Client: The target is adenylate kinase from Pseudomonadota: MDLTRTLVIGNSGSGKSWLAERIAVHSGAAYVDLDLIHWLPGGYDVARERSEAIRLVQLAAEADRWVIEGIYGWLVNEVLADASALFWLCLDESECVANIRRRGVRRNGSLEAFDALQEWTTTYRSRTGSSSYVAHRTIFDRFSGDKKILLSRDAVTEFVGQLPL

The starting minibinder is: MKRFRVLSAKVEPLKRGIRIIFPLRDIETNKKYYLYIYLEKNGKIFIILYDENGRILDIAVYKLQ

Consultant: Every structure and effect here comes from computer prediction, with nothing measured.

Client: The first candidate changes the binder with Phe46→Ser, Ile56→Val, Leu57→Ile and Asp58→Asn. What's the predicted effect on binding?

Consultant: Strongly negative. In the starting design, Phe46 lies against the target's Arg55, Leu56 and Leu59. Binder Ile56 touches the target's Val32 and Leu36 and makes a backbone hydrogen bond with its Tyr31, while binder positions 57 and 58 only graze that leucine. The variant has no reliable placement. Losing the phenyl ring is a plausible cause, but the changes can't be separated.

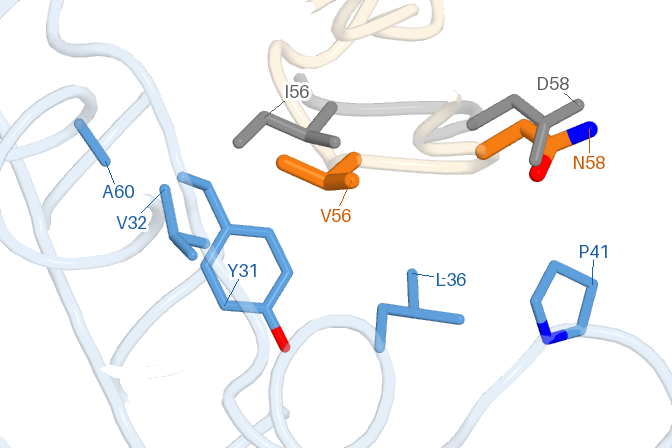
Ile56→Val and Asp58→Asn near target Tyr31, Val32 and Leu36, with old side chains gray, new ones orange and target residues blue. Each close-up shows one of several predicted models, with close polar atoms joined by dashes; only those that persist from model to model count as bonds in the text.

Client: Judge Tyr38→Leu, Ile48→Pro, Gly54→Ala and Ile59→Leu together: does predicted binding drop?

Consultant: Yes, steeply, and the binder's position becomes uncertain. Originally, Tyr38 meets target Leu59, Ile48 meets target Leu56, and Gly54 bonds backbone to backbone with target Tyr31. Binder Ile59 contacts the target's Leu36, Ile37 and Leu56. Proline lacks the backbone hydrogen a strand uses for pairing, so it is one suspect.

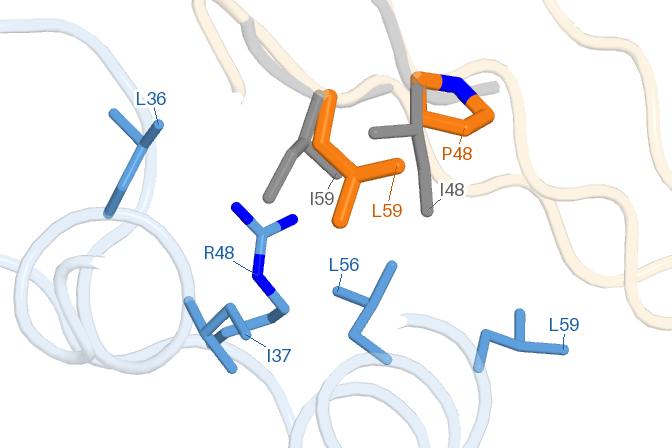
Ile59→Leu and Ile48→Pro, overlaid on the earlier pose, near target Leu36, Ile37 and Leu56.

Client: True or false: Tyr38→Gly alone changes predicted binding very little.

Consultant: False; it deteriorates badly, leaving no dependable model of the complex. Glycine removes the ring that rests on target Leu59, and its flexibility may also loosen the binder's strand.

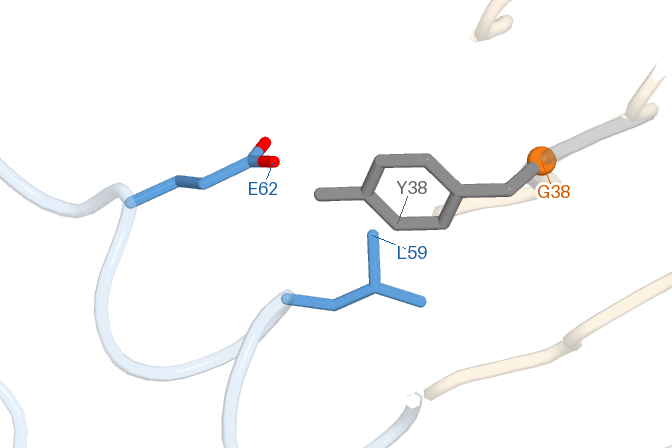
Tyr38→Gly, overlaid on the earlier pose, near target Leu59 and Glu62.

Client: What's the expected effect of Lys44→Tyr?

Consultant: Positive, making this the best design so far. The lysine forms a salt bridge with target Glu52, whereas tyrosine lies against that residue. This strand position apparently gains more from a broad contact surface than from a charge pair, which is often worth little when exposed to water.

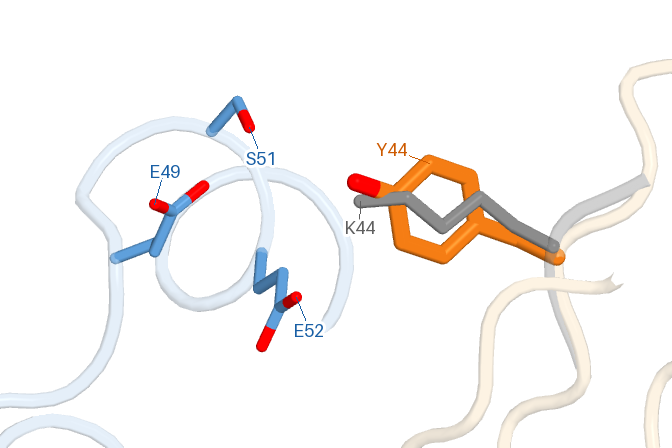
Lys44→Tyr beside target Glu49, Ser51 and Glu52.

Client: With Tyr44 kept, does Phe46→Tyr lower predicted binding?

Consultant: Yes, it drops, so phenylalanine stays. Both rings contact the target's Arg55, Leu56 and Leu59. The added hydroxyl may be costly to bury, but the contacts don't explain the loss.

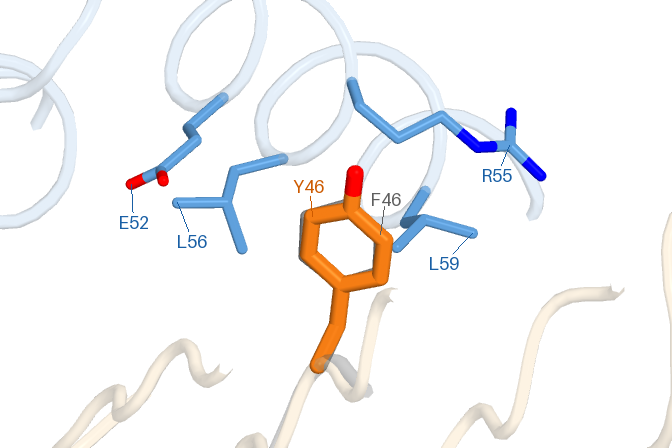
Phe46→Tyr among target Glu52, Arg55, Leu56 and Leu59.

Client: Is it true that Ile56→Phe makes little difference to the prediction?

Consultant: No, modelled binding deteriorates sharply. This binder loop residue keeps its backbone bond to target Tyr31 and its contacts with target Val32 and Leu36, and even reaches Ile37. A rigid ring may fit awkwardly here despite touching more of the target.

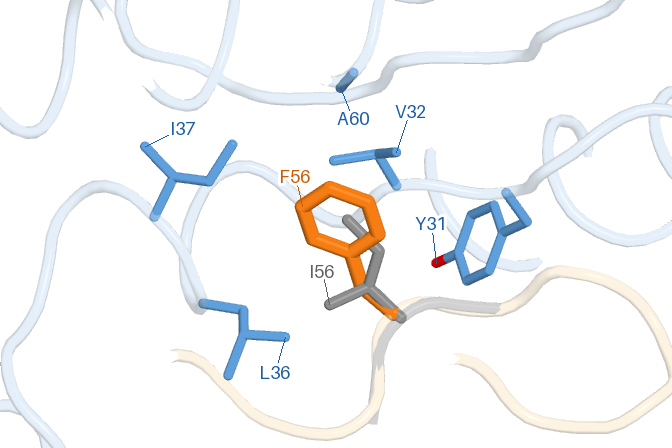
Ile56→Phe near target Tyr31, Val32, Leu36 and Ile37.

Client: What does Ile48→Ser do to expected binding?

Consultant: The effect is very negative. Isoleucine sits against target Leu56, and with serine no trustworthy arrangement emerges. A small polar side chain probably leaves that hydrophobic surface poorly covered.

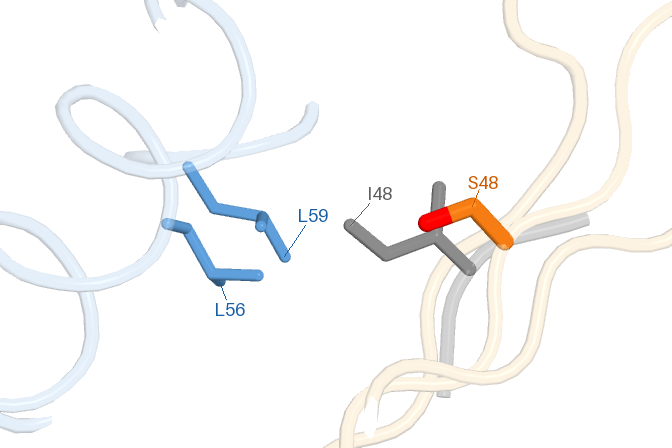
Ile48→Ser near target Leu56 and Leu59.

Client: Judge a candidate with Tyr44→Met, Phe46→Tyr, Ile56→Met and Val61→Ala: does predicted binding fall?

Consultant: No, it climbs, and all four changes enter the best design so far. Met44 and Ala61 both still touch target Glu52, though position 61 loses contact with target Leu56. Tyr46 keeps the phenylalanine's partners, and flexible Met56 adds target Ile37 to its own. Elsewhere, binder Ile59 gains target Arg48, while binder Glu40 stops resting against target Arg55. The gain belongs to the set, which succeeds even though Phe46→Tyr is unfavorable alone.

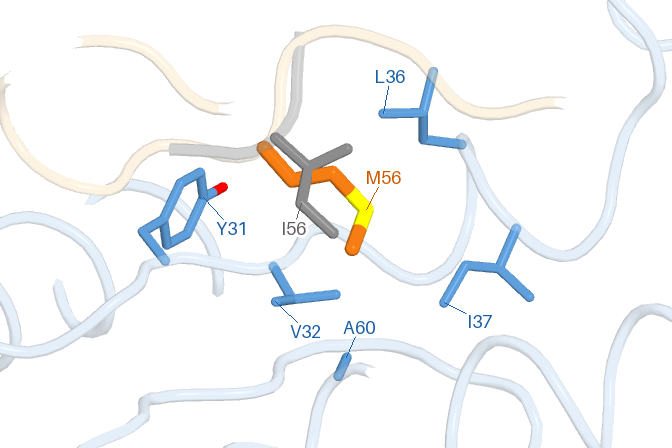
Ile56→Met near target Tyr31, Val32, Leu36 and Ile37.

Client: True or false: Met1→Gln leaves predicted binding nearly unchanged.

Consultant: False; it worsens, so Met1 stays. Neither residue holds a consistent contact with the target from this end of the chain, so the interface offers no explanation.

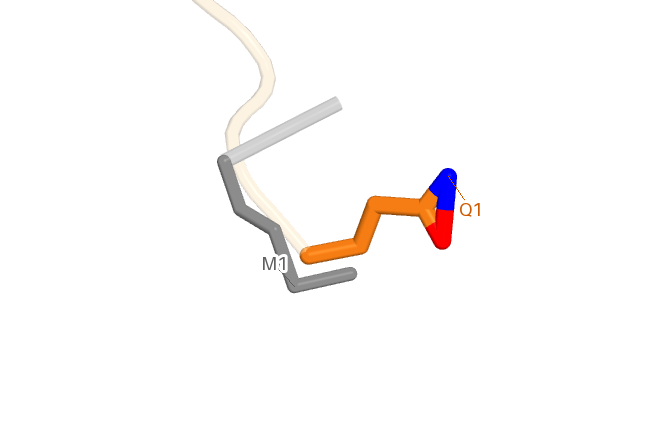
Met1→Gln, with the old binder overlaid on the new pose and no target residue close enough to draw.

Client: And the predicted effect of Ile59→Thr?

Consultant: Positive, so Thr59 joins the best design so far. The isoleucine lies against the target's Leu36, Ile37, Arg48 and Leu56. Threonine keeps the Leu56 contact and trades the others for hydrogen bonds to the Leu36 backbone and to Arg48. Binder Glu40 also settles back against target Arg55. Threonine likely suits this spot because its branched shape favors a strand while its hydroxyl satisfies nearby polar groups.

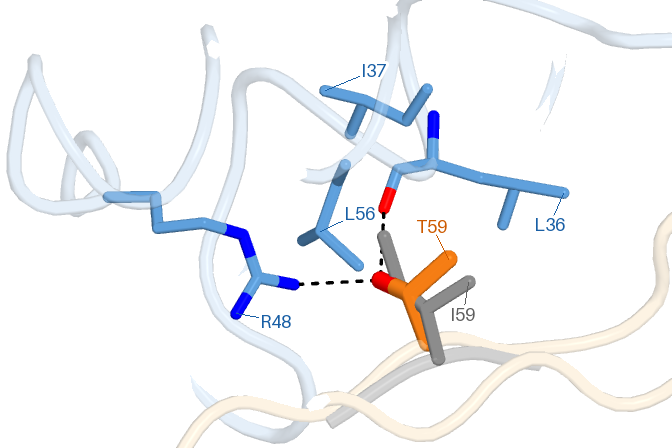
Ile59→Thr among target Leu36, Ile37, Arg48 and Leu56.

Client: Take Tyr46→Phe, Ile48→Thr, Met56→Leu and Ala61→Phe. Is binding expected to drop?

Consultant: Yes, by a lot. Tyr46 by now also touches target Glu52, a contact that Phe46 lacks and binder Met44 loses too. Ile48 covers target Leu56 and Ala60, whereas threonine only brushes the leucine. The new residues at binder positions 56 and 61 keep the old partners. Thinner coverage at 48 echoes the serine result, though no single change is isolated.

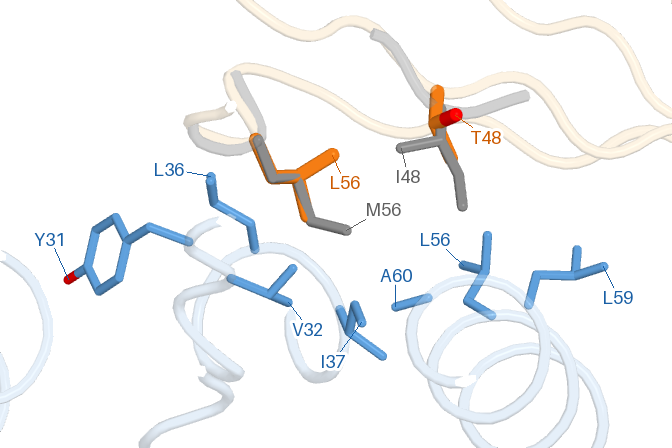
Met56→Leu and Ile48→Thr near target Val32, Leu36, Leu56 and Ala60.

Client: True or false: the binder's Arg55→Lys hardly alters predicted binding.

Consultant: True, and arginine stays. Both form a salt bridge from this loop to target Glu21 and lean on target Tyr31, although lysine lies less closely against the glutamate. Either long, positive side chain seems to serve.

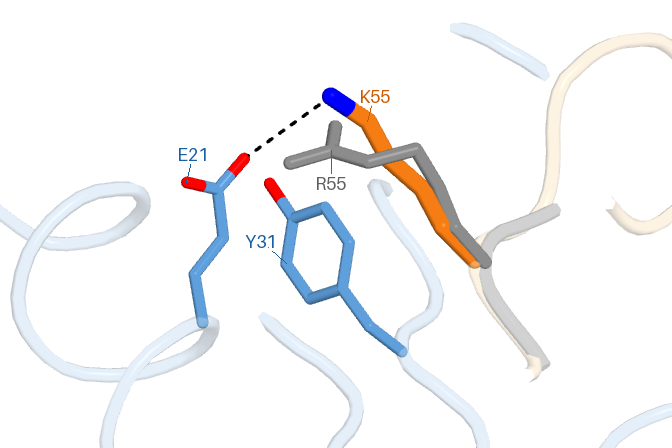
Arg55→Lys beside target Glu21 and Tyr31.

Client: What effect is predicted for Met44→Phe, Tyr46→Trp, Tyr50→Phe and Arg55→Glu together?

Consultant: A strongly negative one, with no credible docking. Glutamate replaces the salt-bridge partner of target Glu21 with a like charge, and bulkier residues at 44 and 46 could crowd the helix carrying target Glu52. Binder Tyr50 only skims target Ala30 and Ala60 beforehand. The blame can't be divided.

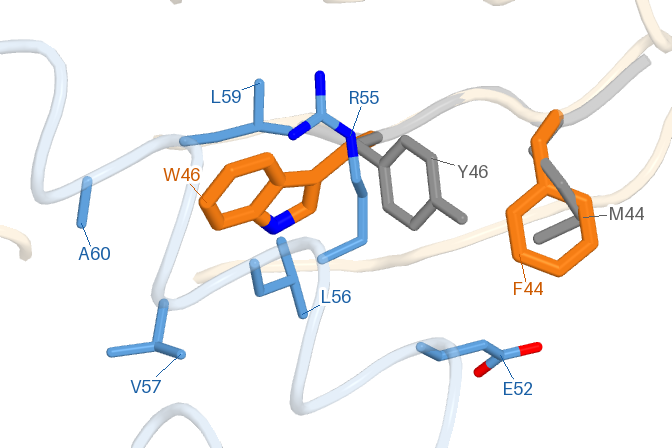
Tyr46→Trp and Met44→Phe, overlaid on the earlier pose, near target Glu52, Arg55, Leu56 and Leu59.

Client: Judge Tyr38→Val, Tyr46→Ile, Ile48→Gln and Arg55→Gln: does modelled binding decline?

Consultant: Yes, severely, and the complex is no longer well defined. The candidate removes both rings from target Leu59, makes a hydrophobic partner of target Leu56 polar, and gives up the charge facing target Glu21. Any of these could contribute.

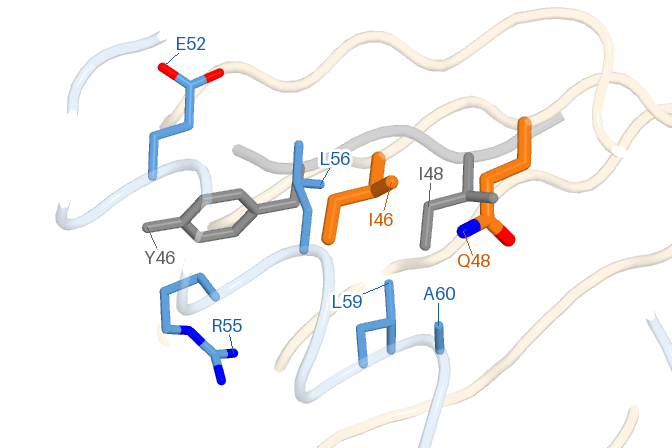
Tyr46→Ile and Ile48→Gln near target Arg55, Leu56, Leu59 and Ala60.

Client: True or false: Tyr38→Phe, Glu40→Gln, Tyr46→Ile and Leu57→Met together shift predicted binding very little.

Consultant: False; it falls heavily, with no convincing placement. Position 38 keeps a ring, and Leu57 has only a glancing contact with target Leu36 to lose. Likelier causes are the loss of the ring at 46 and of Glu40's salt bridge with target Arg55, though neither is tested separately here.

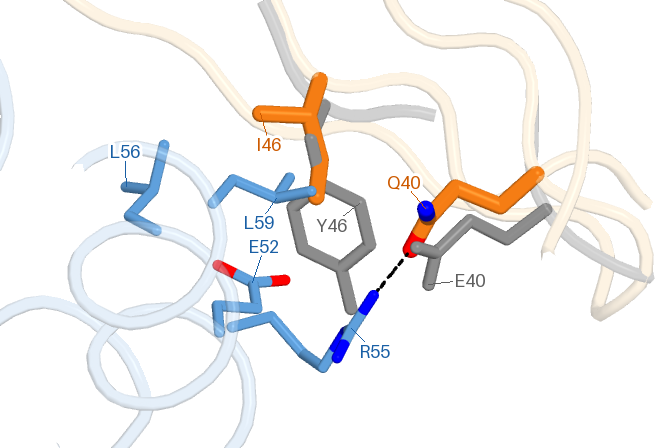
Tyr46→Ile and Glu40→Gln near target Glu52, Arg55, Leu56 and Leu59.

Client: What's the expected effect of Met56→Ile, restoring the starting residue?

Consultant: Strongly negative. The backbone bond to target Tyr31 and the contact with target Val32 survive, but those with Leu36 and Ile37 disappear. This isolates methionine's value in the current design. Since phenylalanine also reaches Ile37 yet fares badly in an earlier design, I infer that flexibility matters along with reach.

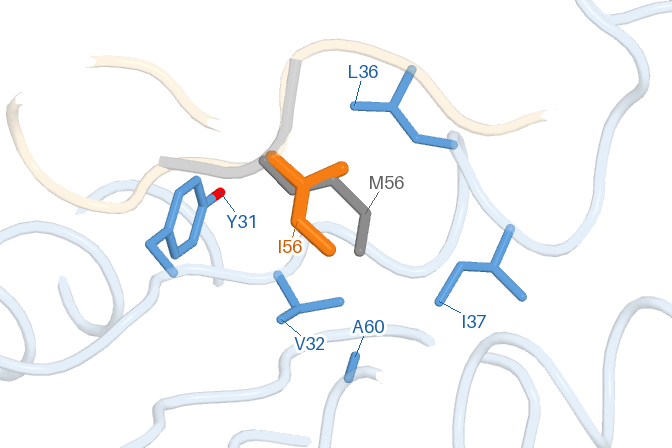
Met56→Ile near target Tyr31, Val32, Leu36 and Ile37.

Client: Does predicted binding drop with Arg16→Lys?

Consultant: No, it holds about steady, and Arg16 stays. The binder's loop arginine touches target Arg55 despite their like charges. Lysine loses the touch but keeps a positive charge nearby, which suggests that contact contributes little.

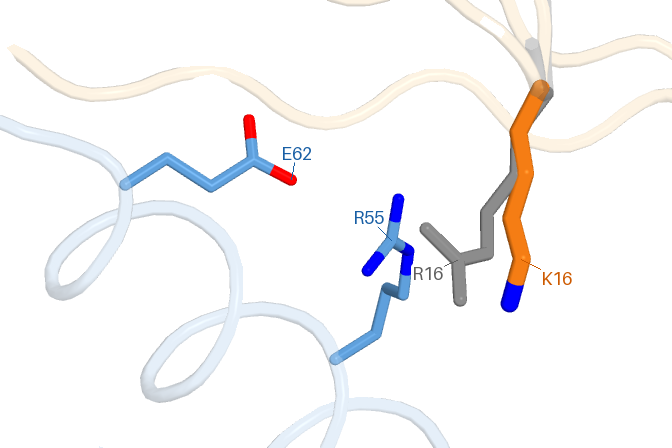
Arg16→Lys near target Arg55 and Glu62.

Client: True or false: Tyr46→His has little effect on predicted binding.

Consultant: False; it deteriorates greatly, and the binder can't be placed with confidence. Tyrosine spans the target's Glu52, Arg55, Leu56 and Leu59. Histidine's smaller, more polar ring is probably a poor cover for those leucines.

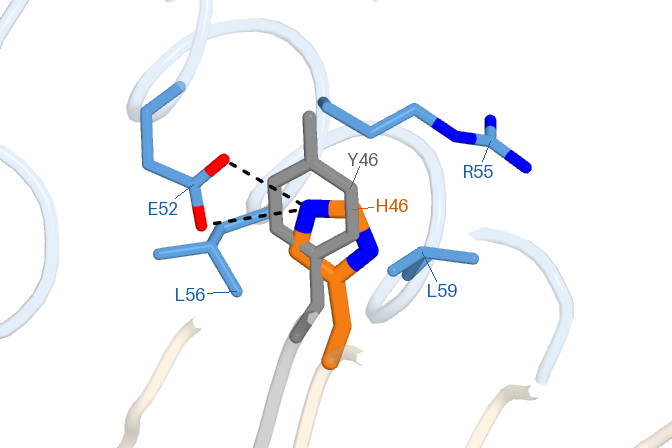
Tyr46→His among target Glu52, Arg55, Leu56 and Leu59.

Client: Which design is best overall?

Consultant: The one carrying Lys44→Met, Phe46→Tyr, Ile56→Met, Ile59→Thr and Val61→Ala relative to the start. It is predicted to bind far better than the starting design, with a confidently modelled interface.

Its sequence is: MKRFRVLSAKVEPLKRGIRIIFPLRDIETNKKYYLYIYLEKNGMIYIILYDENGRMLDTAAYKLQ

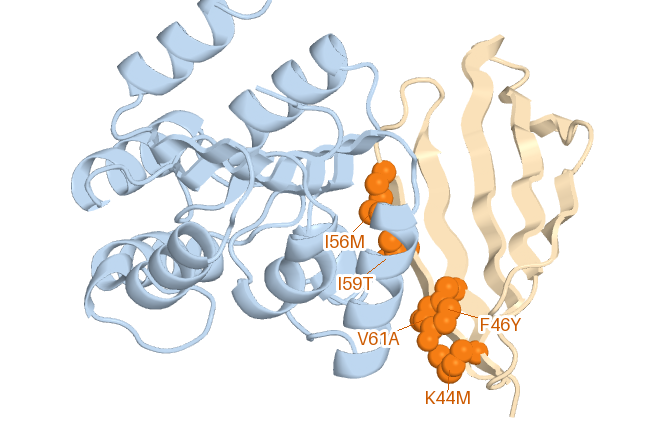
The final complex, with the target pale blue, the binder pale orange and side chains that differ from the start as orange spheres.

Client: So what does this target want from a binder?

Consultant: The predictions favor hydrophobic cover for the target helix bearing Leu56 and Leu59, supplied by the binder's Tyr38, Ile48 and a six-membered ring at 46. That ring is tyrosine in the best design, though phenylalanine does better in an earlier setting. Beside target Glu52, they favor an uncharged, sizeable residue at binder position 44 over lysine.

Along the target's Tyr31 strand, the favored design makes backbone bonds from Gly54 and Met56, with the flexible methionine extending to target Leu36 and Ile37. Binder position 59 prefers threonine, hydrogen bonding to the target's Leu36 backbone and Arg48. The best design also keeps salt bridges from Glu40 to target Arg55 and from binder position 55, where arginine or lysine serves, to target Glu21.

The predictions argue against glycine at binder position 38, histidine at 46, small polar residues at 48, and phenylalanine or a return to isoleucine at 56.